Substitutions in a minibinder against a GNAT acetyltransferase

A proline set within a helix lay in the middle of the binding site, with hydrophobic side chains beside it, glutamates toward one end of the helix and an arginine-rich loop beyond the other. It belonged to the target, an acetyltransferase (GNAT) domain-containing protein from Bacillaceae. All structures and binding effects described here were computed rather than measured, so however reasonable they look, they remain predictions.

Target sequence: MDEITVAQMTFEEISPIVPYVIKGRMRVRNTENTIWFGAKLGDEIVGVVSCVLRRSYVYYNSDFVRKEYRKKGIYARLFEERDKFVLTLNRDLIKAKCTPNSLNHYLKNGFVATAKGRSLTPVERRI

Starting minibinder, 63 residues: MSAQERAAEDPELRRYLEELQAYVEASPSIGEIAAFFERVFSALGSPERQDILLEAFEEVLNQ

The two are predicted to dock like this:
Amino acid sequence: MDEITVAQMTFEEISPIVPYVIKGRMRVRNTENTIWFGAKLGDEIVGVVSCVLRRSYVYYNSDFVRKEYRKKGIYARLFEERDKFVLTLNRDLIKAKCTPNSLNHYLKNGFVATAKGRSLTPVERRI
Amino acid sequence: MSAQERAAEDPELRRYLEELQAYVEASPSIGEIAAFFERVFSALGSPERQDILLEAFEEVLNQ
Repeated sequence: MDEITVAQMTFEEISPIVPYVIKGRMRVRNTENTIWFGAKLGDEIVGVVSCVLRRSYVYYNSDFVRKEYRKKGIYARLFEERDKFVLTLNRDLIKAKCTPNSLNHYLKNGFVATAKGRSLTPVERRI
Repeated sequence: MSAQERAAEDPELRRYLEELQAYVEASPSIGEIAAFFERVFSALGSPERQDILLEAFEEVLNQ
């Protein structure tokens, strides 16, 4: 069986996951400042994260792993790959808005909650 | 103005939106929709046009 690979990808390369993301009731947006990272099993895209380059910080977004591929460490690998990319940039602040499902992973990776949100919890990490 | 209306102002985006709407009416599998997305987004190549169509696709798939 094929191994899972995790790498920076174009939006076009990750786009097959978009119907799965939408079915999971998450929004997907693409801009010229969005950098995508995908996890593939063979030719099949099974997970995605992104970061958006803002003027003075990086915004983490689009954290999604297809249901049948969860709890296999794929999310952690995607998160790490995105973190490695961000370390090459000249921004020292990362922001995100976490779902209940993702919040603990962000806290374990050094993010702190900056406010209490209704459905999303804003978090940040100074590098 | 809705993303479908905005997409319709661009003839190429309008064609892809019409193709998706017809495709969804045929009750395709999620894997078939995924392949359609890959083809369409690769053909466009512009983040701005991709994002307009992406939002329009979200409107169609959530109807």

The binder met the target with its third and fourth helices. From the third, I30, I33, A34, F37, E38 and F41 lay along the target's helical stretch from F11 to K23, which included that proline, P19. From the fourth, Q50, D51, L54, E55 and E58 reached the target loop around V28, R29 and N30. Each step altered the parent, meaning the best design so far, and was judged against it.

Step 1, A34→G, was predicted to weaken binding. In the binder's third helix, the methyl group of A34 had rested on target P16, whereas glycine only grazed P16 and P19. Losing that small hydrophobic contact probably mattered, as may glycine's low preference for helices. The parent kept its alanine.

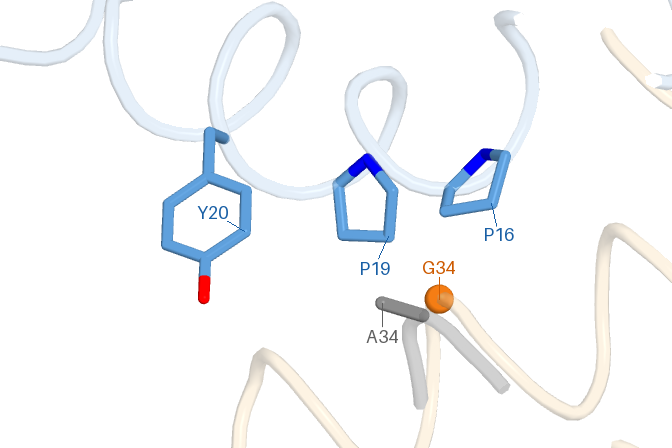
A34→G beside target P16, P19 and Y20, with the old side chain in gray, the new one in orange and target residues in blue. The close-ups each come from a single predicted structure, whose polar contacts are dashed; some don't hold up in repeat predictions, and the text doesn't count them.

In step 2, N62→L left the design far less likely to bind, by the model. N62, near the end of the fourth helix, had only brushed target I22. The leucine variant could not be placed reliably on the target and was dropped. So faint an original contact did not explain the setback.

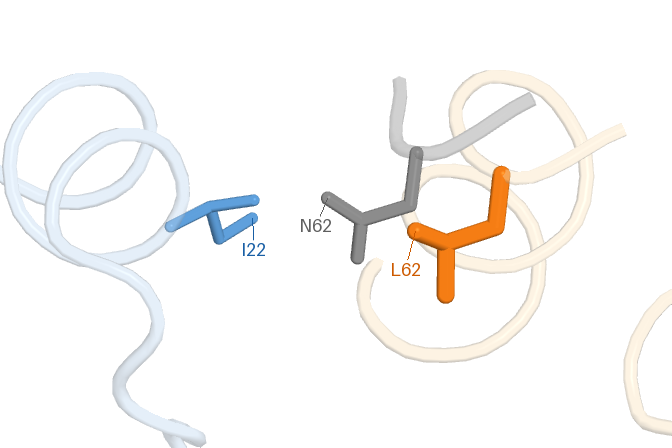
N62→L laid onto the parent's pose, near target I22.

Step 3 combined G31→W/E48→R/E55→D and was far inferior by the score. Binder G31 had skimmed target Y20, E48 had sat near the like charge of target E32, and E55 had formed a salt bridge with target R29. No dependable complex emerged. The bulky tryptophan or the shorter aspartate may have outweighed any relief of repulsion, but their effects could not be separated, and none was kept.

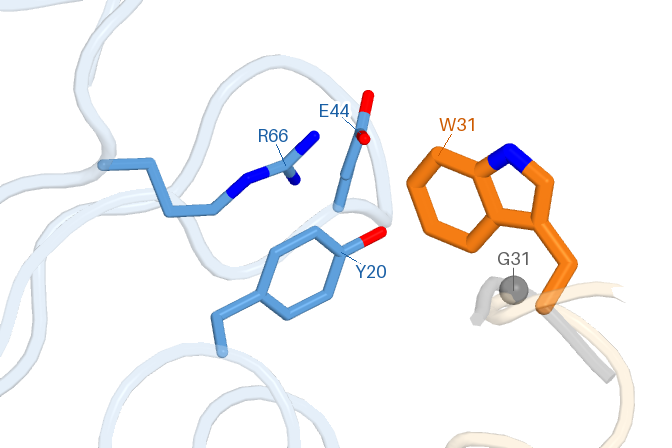
G31→W laid onto the parent's pose, with target Y20, E44 and R66.

E58→A, in step 4, was predicted to diminish binding sharply. The binder's glutamate had leaned on target I22, hydrogen-bonded to the backbone of V28 and paired with R29. Alanine could supply neither polar link, and the variant's position became uncertain. This parent, which stayed in place, apparently could not spare those ties to the loop without something in return.

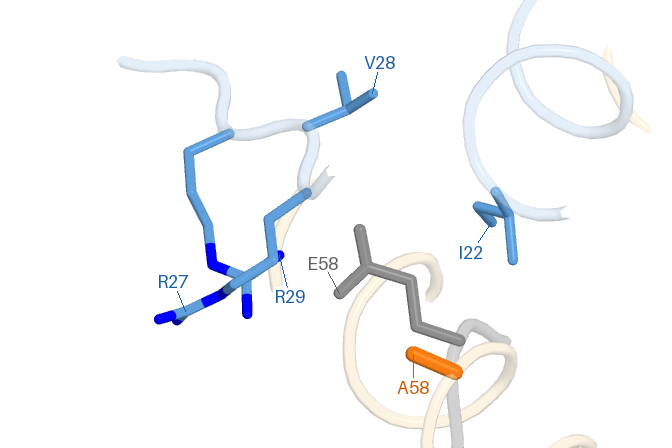
E58→A laid onto the parent's pose, with target I22, R27, V28 and R29.

Step 5 tried E38→H/E58→A, which the model found much less likely to bind. Besides removing the same loop ties, it altered a third-helix residue that had lain against target P16. The pair gave no trustworthy binding mode and was discarded. Since E58→A alone had done similar harm, little could be learned about the histidine.

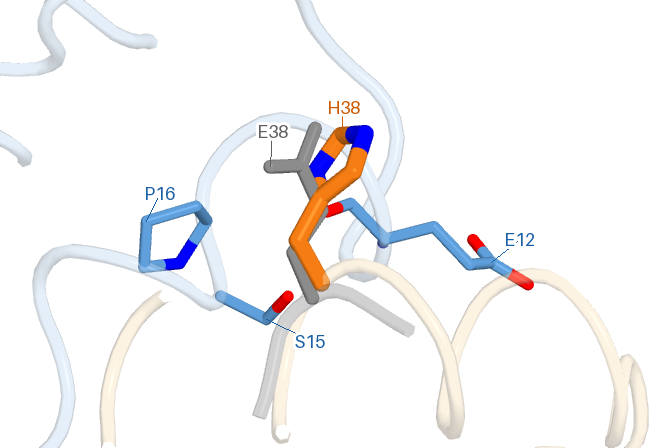
E38→H with target E12, S15 and P16.

With S42→T, step 6 was superior by the score. Both serine and threonine at this third-helix position made only glancing contact with target E12, so the contacts did not account for the gain. The T42 design became the parent.

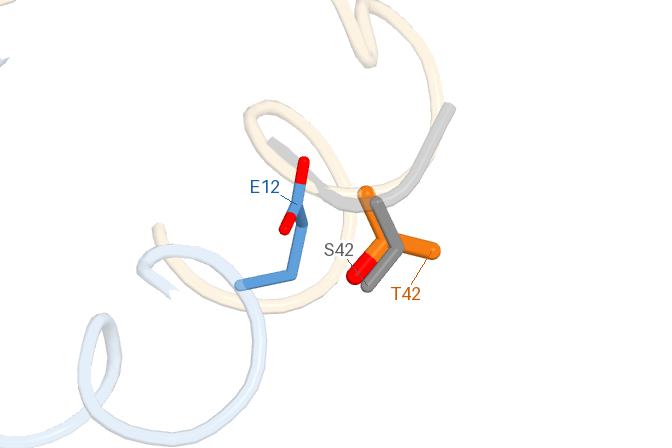
S42→T near target E12.

The substitutions of step 7, I30→W/L54→M, were predicted to weaken binding greatly. Binder I30 had fitted against target P19, Y20 and K23, and binder L54 among F11, V18, V28 and R29. Both replacements were hydrophobic, yet the model found no convincing placement, suggesting that shape mattered at one or both positions. The parent was retained.

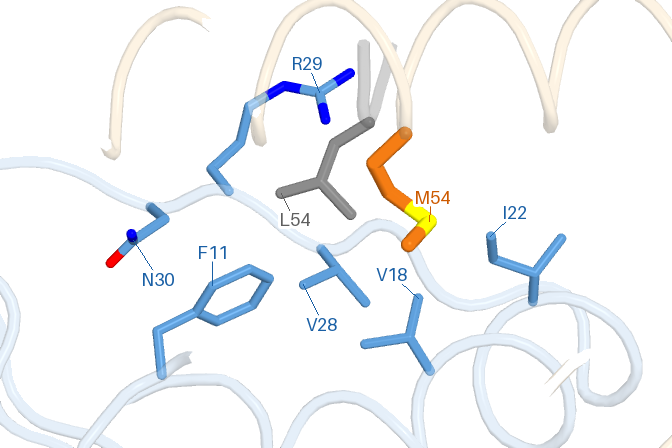
L54→M laid onto the parent's pose, with target F11, V18, V28 and R29.

Step 8 introduced D51→Q/E58→A and was predicted to boost binding. Binder D51 had hydrogen-bonded to the backbone of target N30; the longer glutamine reached the backbones of both V28 and N30 while staying against R29. A58 still touched target I22 but gave up the glutamate's contact with R27 and its salt bridge with R29. Meanwhile binder L54 lost contact with R29, and binder E55 switched its salt bridge from R29 to R27.

Glutamine's amide can donate a hydrogen bond, which a charged aspartate cannot, so Q51 plausibly held the loop in a way that made E58 dispensable. That remained an inference, because Q51 was not tried alone and T42 had also arrived since step 4. Both substitutions were carried forward.

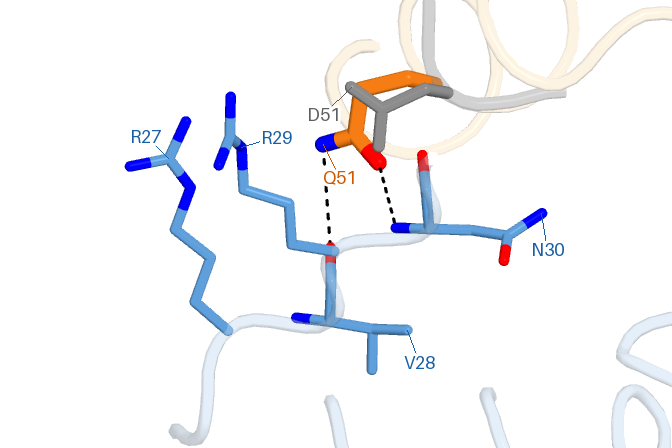
D51→Q with target R27, V28, R29 and N30.

In step 9, F37→H/L44→H/N62→D proved far inferior by the score. Binder F37 had covered target V18 and P19, L44 in a binder loop had brushed E12, and N62 had by now formed a hydrogen bond to target R25. The variant had no reliable pose and was set aside. Putting polar histidine on a hydrophobic patch was a likely cost, though it was not isolated.

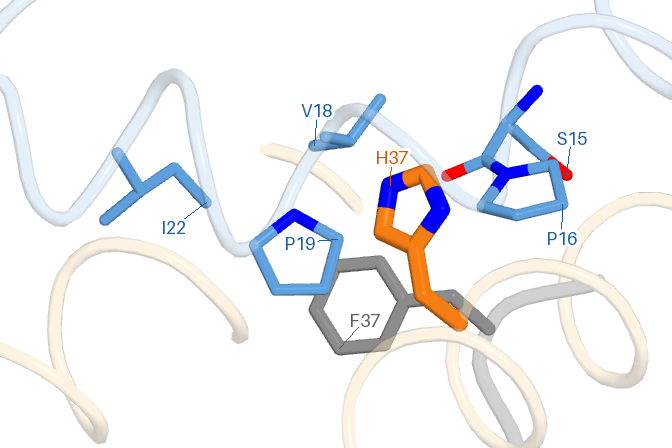
F37→H laid onto the parent's pose, with target V18, P19 and I22.

Q51→L/N62→Q made the design of step 10 much less likely to bind, by the model. Leucine's side chain could not reproduce the hydrogen bonds from Q51 to the backbone of target V28 and N30, and lengthening N62 may have disturbed its bond to target R25. No clear arrangement was predicted, and the parent stood.

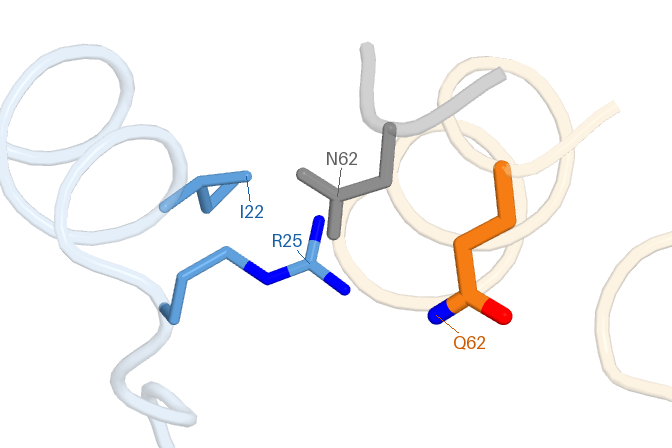
N62→Q laid onto the parent's pose, with target I22 and R25.

Step 11, A34→L/E38→M, was predicted to diminish binding severely. Both original binder residues had touched target P16, and the variant could not be docked with confidence. Leucine may have been too large where the helices ran close together, although methionine could have contributed. Neither was adopted.

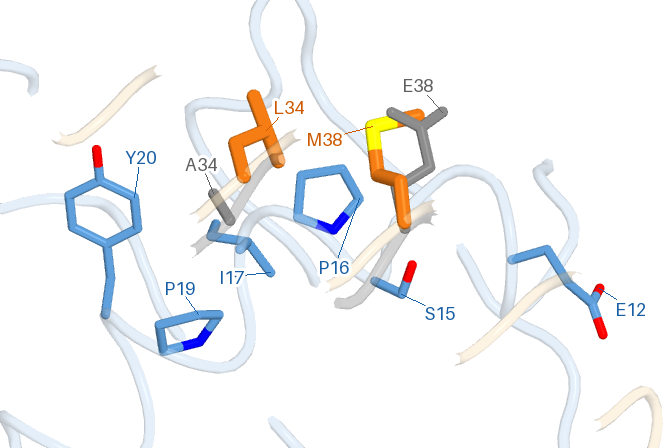
A34→L/E38→M laid onto the parent's pose, with target E12, S15, P16, P19 and Y20.

For E55→D/A58→S/N62→Q, in step 12, predicted binding was about unchanged. The shorter D55 lost the salt bridge to target R27 and found no steady partner. S58 touched target I22 as alanine had, and Q62 rested on I22 in place of the earlier hydrogen bond to R25. Those polar links thus seemed dispensable here, unless the new contact offset their loss. The parent remained.

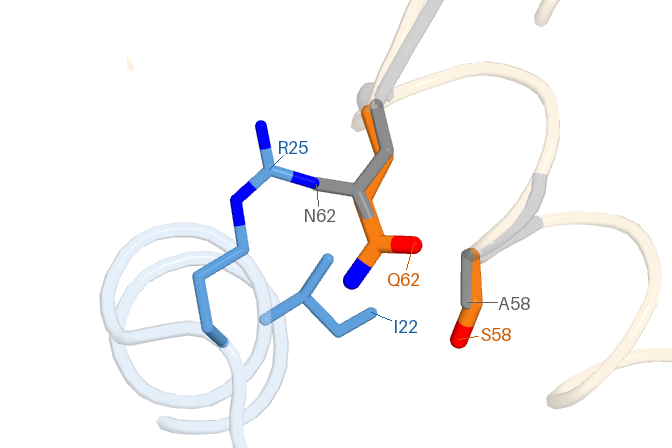
A58→S/N62→Q with target I22 and R25.

Step 13 made the single substitution F41→K, which was predicted to weaken binding drastically. The binder's aromatic ring had sat against target F11 and S15, and with lysine there the model settled on no credible complex. A flexible, charged chain was presumably a poor cover for target F11, since burying a charge without a partner is costly. F41 stayed.

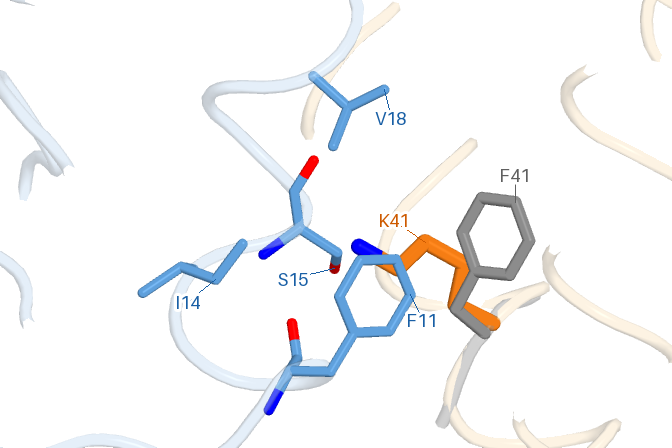
F41→K laid onto the parent's pose, with target F11, I14, S15 and V18.

In step 14, I30→N/A34→F/F37→V was inferior by the score, and by a wide margin. These third-helix residues had together covered target P16, V18, P19, Y20 and K23. Position 30 became polar, 34 much larger and 37 smaller, and any of these could have spoiled the fit. The variant lacked a dependable placement and was dropped.

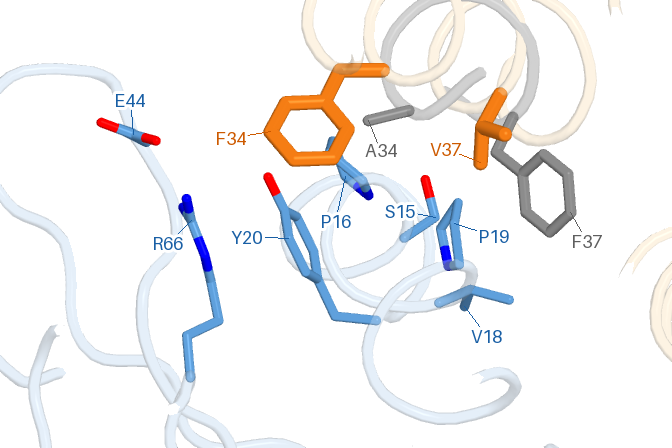
A34→F/F37→V with target P16, V18, P19 and Y20.

Step 15 paired E38→D/E55→F, and the model judged the result far less likely to bind. Binder E38 had lain on target P16, and E55 had paired with target R27. Aspartate is shorter and less suited to a helix, while phenylalanine cannot form a salt bridge. Step 12 had lost that bridge without evident harm, however, so its absence alone was a poor explanation. The pose was too uncertain to say more, and the parent was kept.

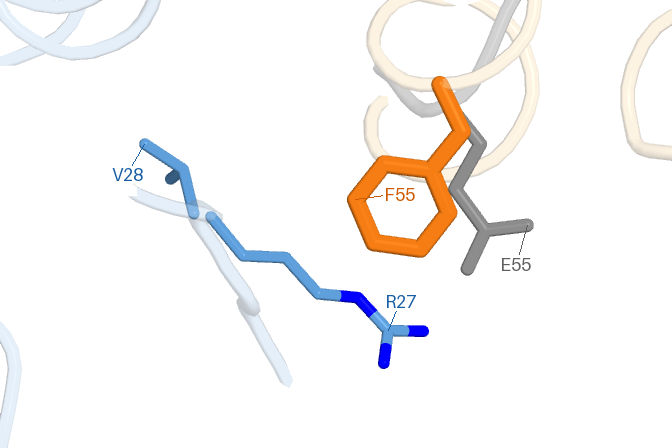
E55→F laid onto the parent's pose, with target R27 and V28.

E38→K/G45→K/N62→L, in step 16, was predicted to strengthen binding. K38 kept the contact with target P16 and also reached E12. In the binder loop, where glycine had made no steady contact, K45 formed a salt bridge with that same glutamate. L62 traded the hydrogen bond to target R25 for packing against I22 and R25. Elsewhere, binder L61 gained a backbone hydrogen bond to target K23, while Q50 lost its bond to E12 and L54 its contact with V28.

Lysines plausibly suited the acidic end of the target helix, and leucine the nonpolar surface of I22, but no single substitution could be credited. N62→L had been harmful alone in step 2, so its effect either depended on the surrounding sequence or was outweighed here. All three entered the parent.

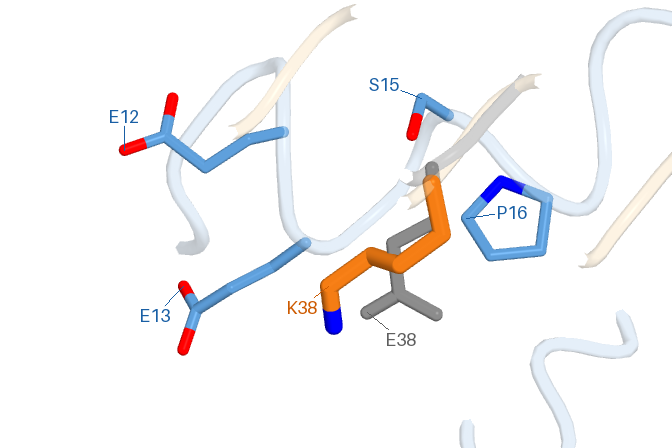
E38→K with target E12, E13, S15 and P16.

Step 17, S27→G/S46→D, came out level by the score. Both positions lay in binder loops and had no lasting contact with the target before or after, which fitted the neutral result. Neither change was kept.

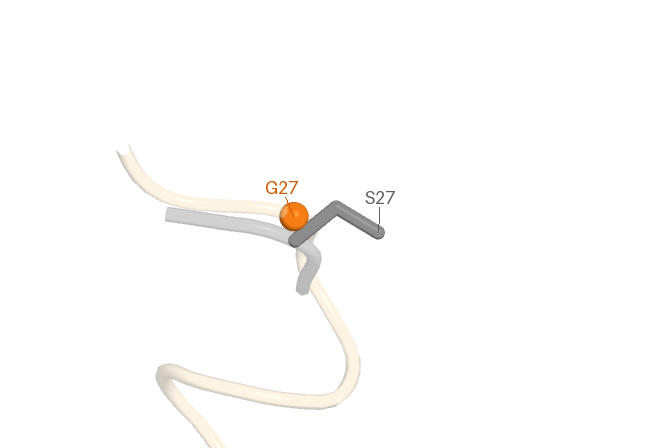
S27→G, with no target residue close enough to be drawn.

After E25→R in step 18, the design was about as likely to bind as before, by the model. This residue of the binder's second helix did not steadily engage the target with either charge, so the reversal probably had nothing to act on. The parent was unchanged.

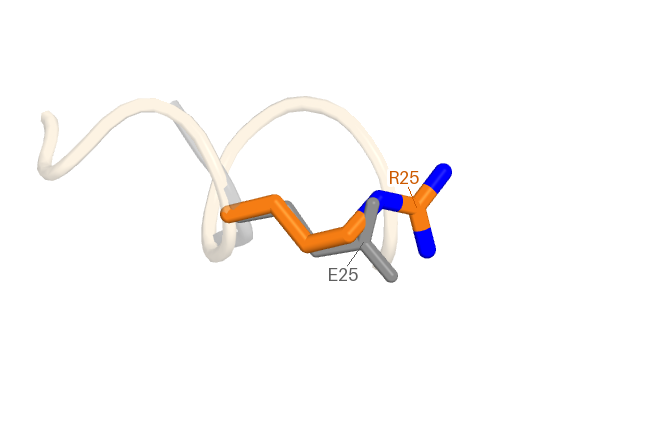
E25→R, with no target residue near enough to appear.

In step 19, A34→L/L62→D was predicted to diminish binding greatly. L34 touched target P19 and Y20 as well as P16, but D62 only grazed I22, where leucine had covered I22 and R25. Binder I30 also lost contact with target P19, F37 with I22, and L61 lost its backbone hydrogen bond to K23. The larger residue at 34 may have wedged the helices apart, and aspartate was probably a poor neighbor for I22. More contacts at one position had not made a better interface, and the pair was rejected.

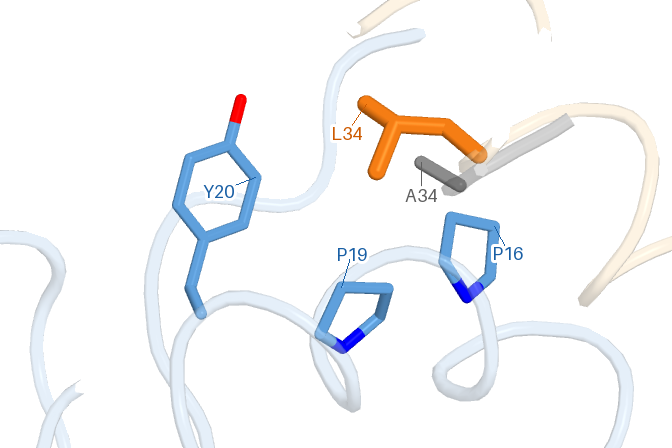
A34→L with target P16, P19 and Y20.

The best design overall came from step 16. It carried E38→K/S42→T/G45→K/D51→Q/E58→A/N62→L, had a confidently modelled interface and was far superior to the start by the score.

Final sequence: MSAQERAAEDPELRRYLEELQAYVEASPSIGEIAAFFKRVFTALKSPERQQILLEAFAEVLLQ

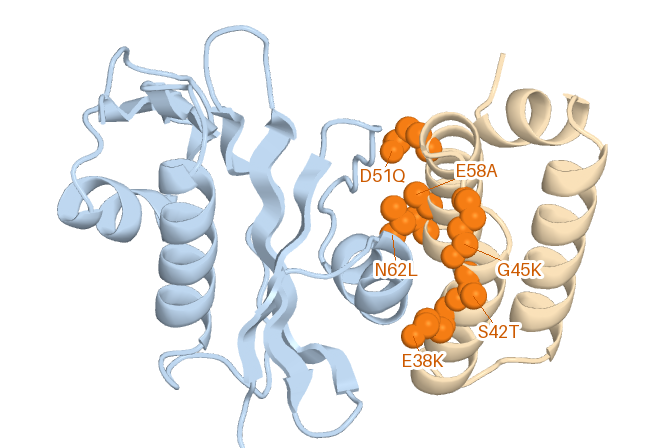
The whole final complex, with the target in pale blue, the binder in pale orange and side chains that differ from the start as orange spheres.

Against this target, the predictions favored a closely fitted hydrophobic face: binder I30, I33 and F37 around target P19, F41 and L54 on target F11, and L61 on target P19 and I22. Position 34, facing target P16, did best as alanine; glycine was inferior, as was every combination that put a larger residue there. At the target loop they favored hydrogen bonds, from binder Q50 to N30 and from Q51 to the backbone of V28 and N30, and in that setting a small residue sufficed at 58. Lysines at binder positions 38 and 45, near target E12, were favored as a set with leucine at 62, and threonine at 42 helped for no visible reason.

The predictions argued against lysine in place of F41 and against removing the binder's hydrogen bonds to the loop backbone without replacement. Less certainly, because the changes came in groups, they also disfavored polar or differently shaped side chains at binder positions 30, 37 and 54, and aspartate at 62.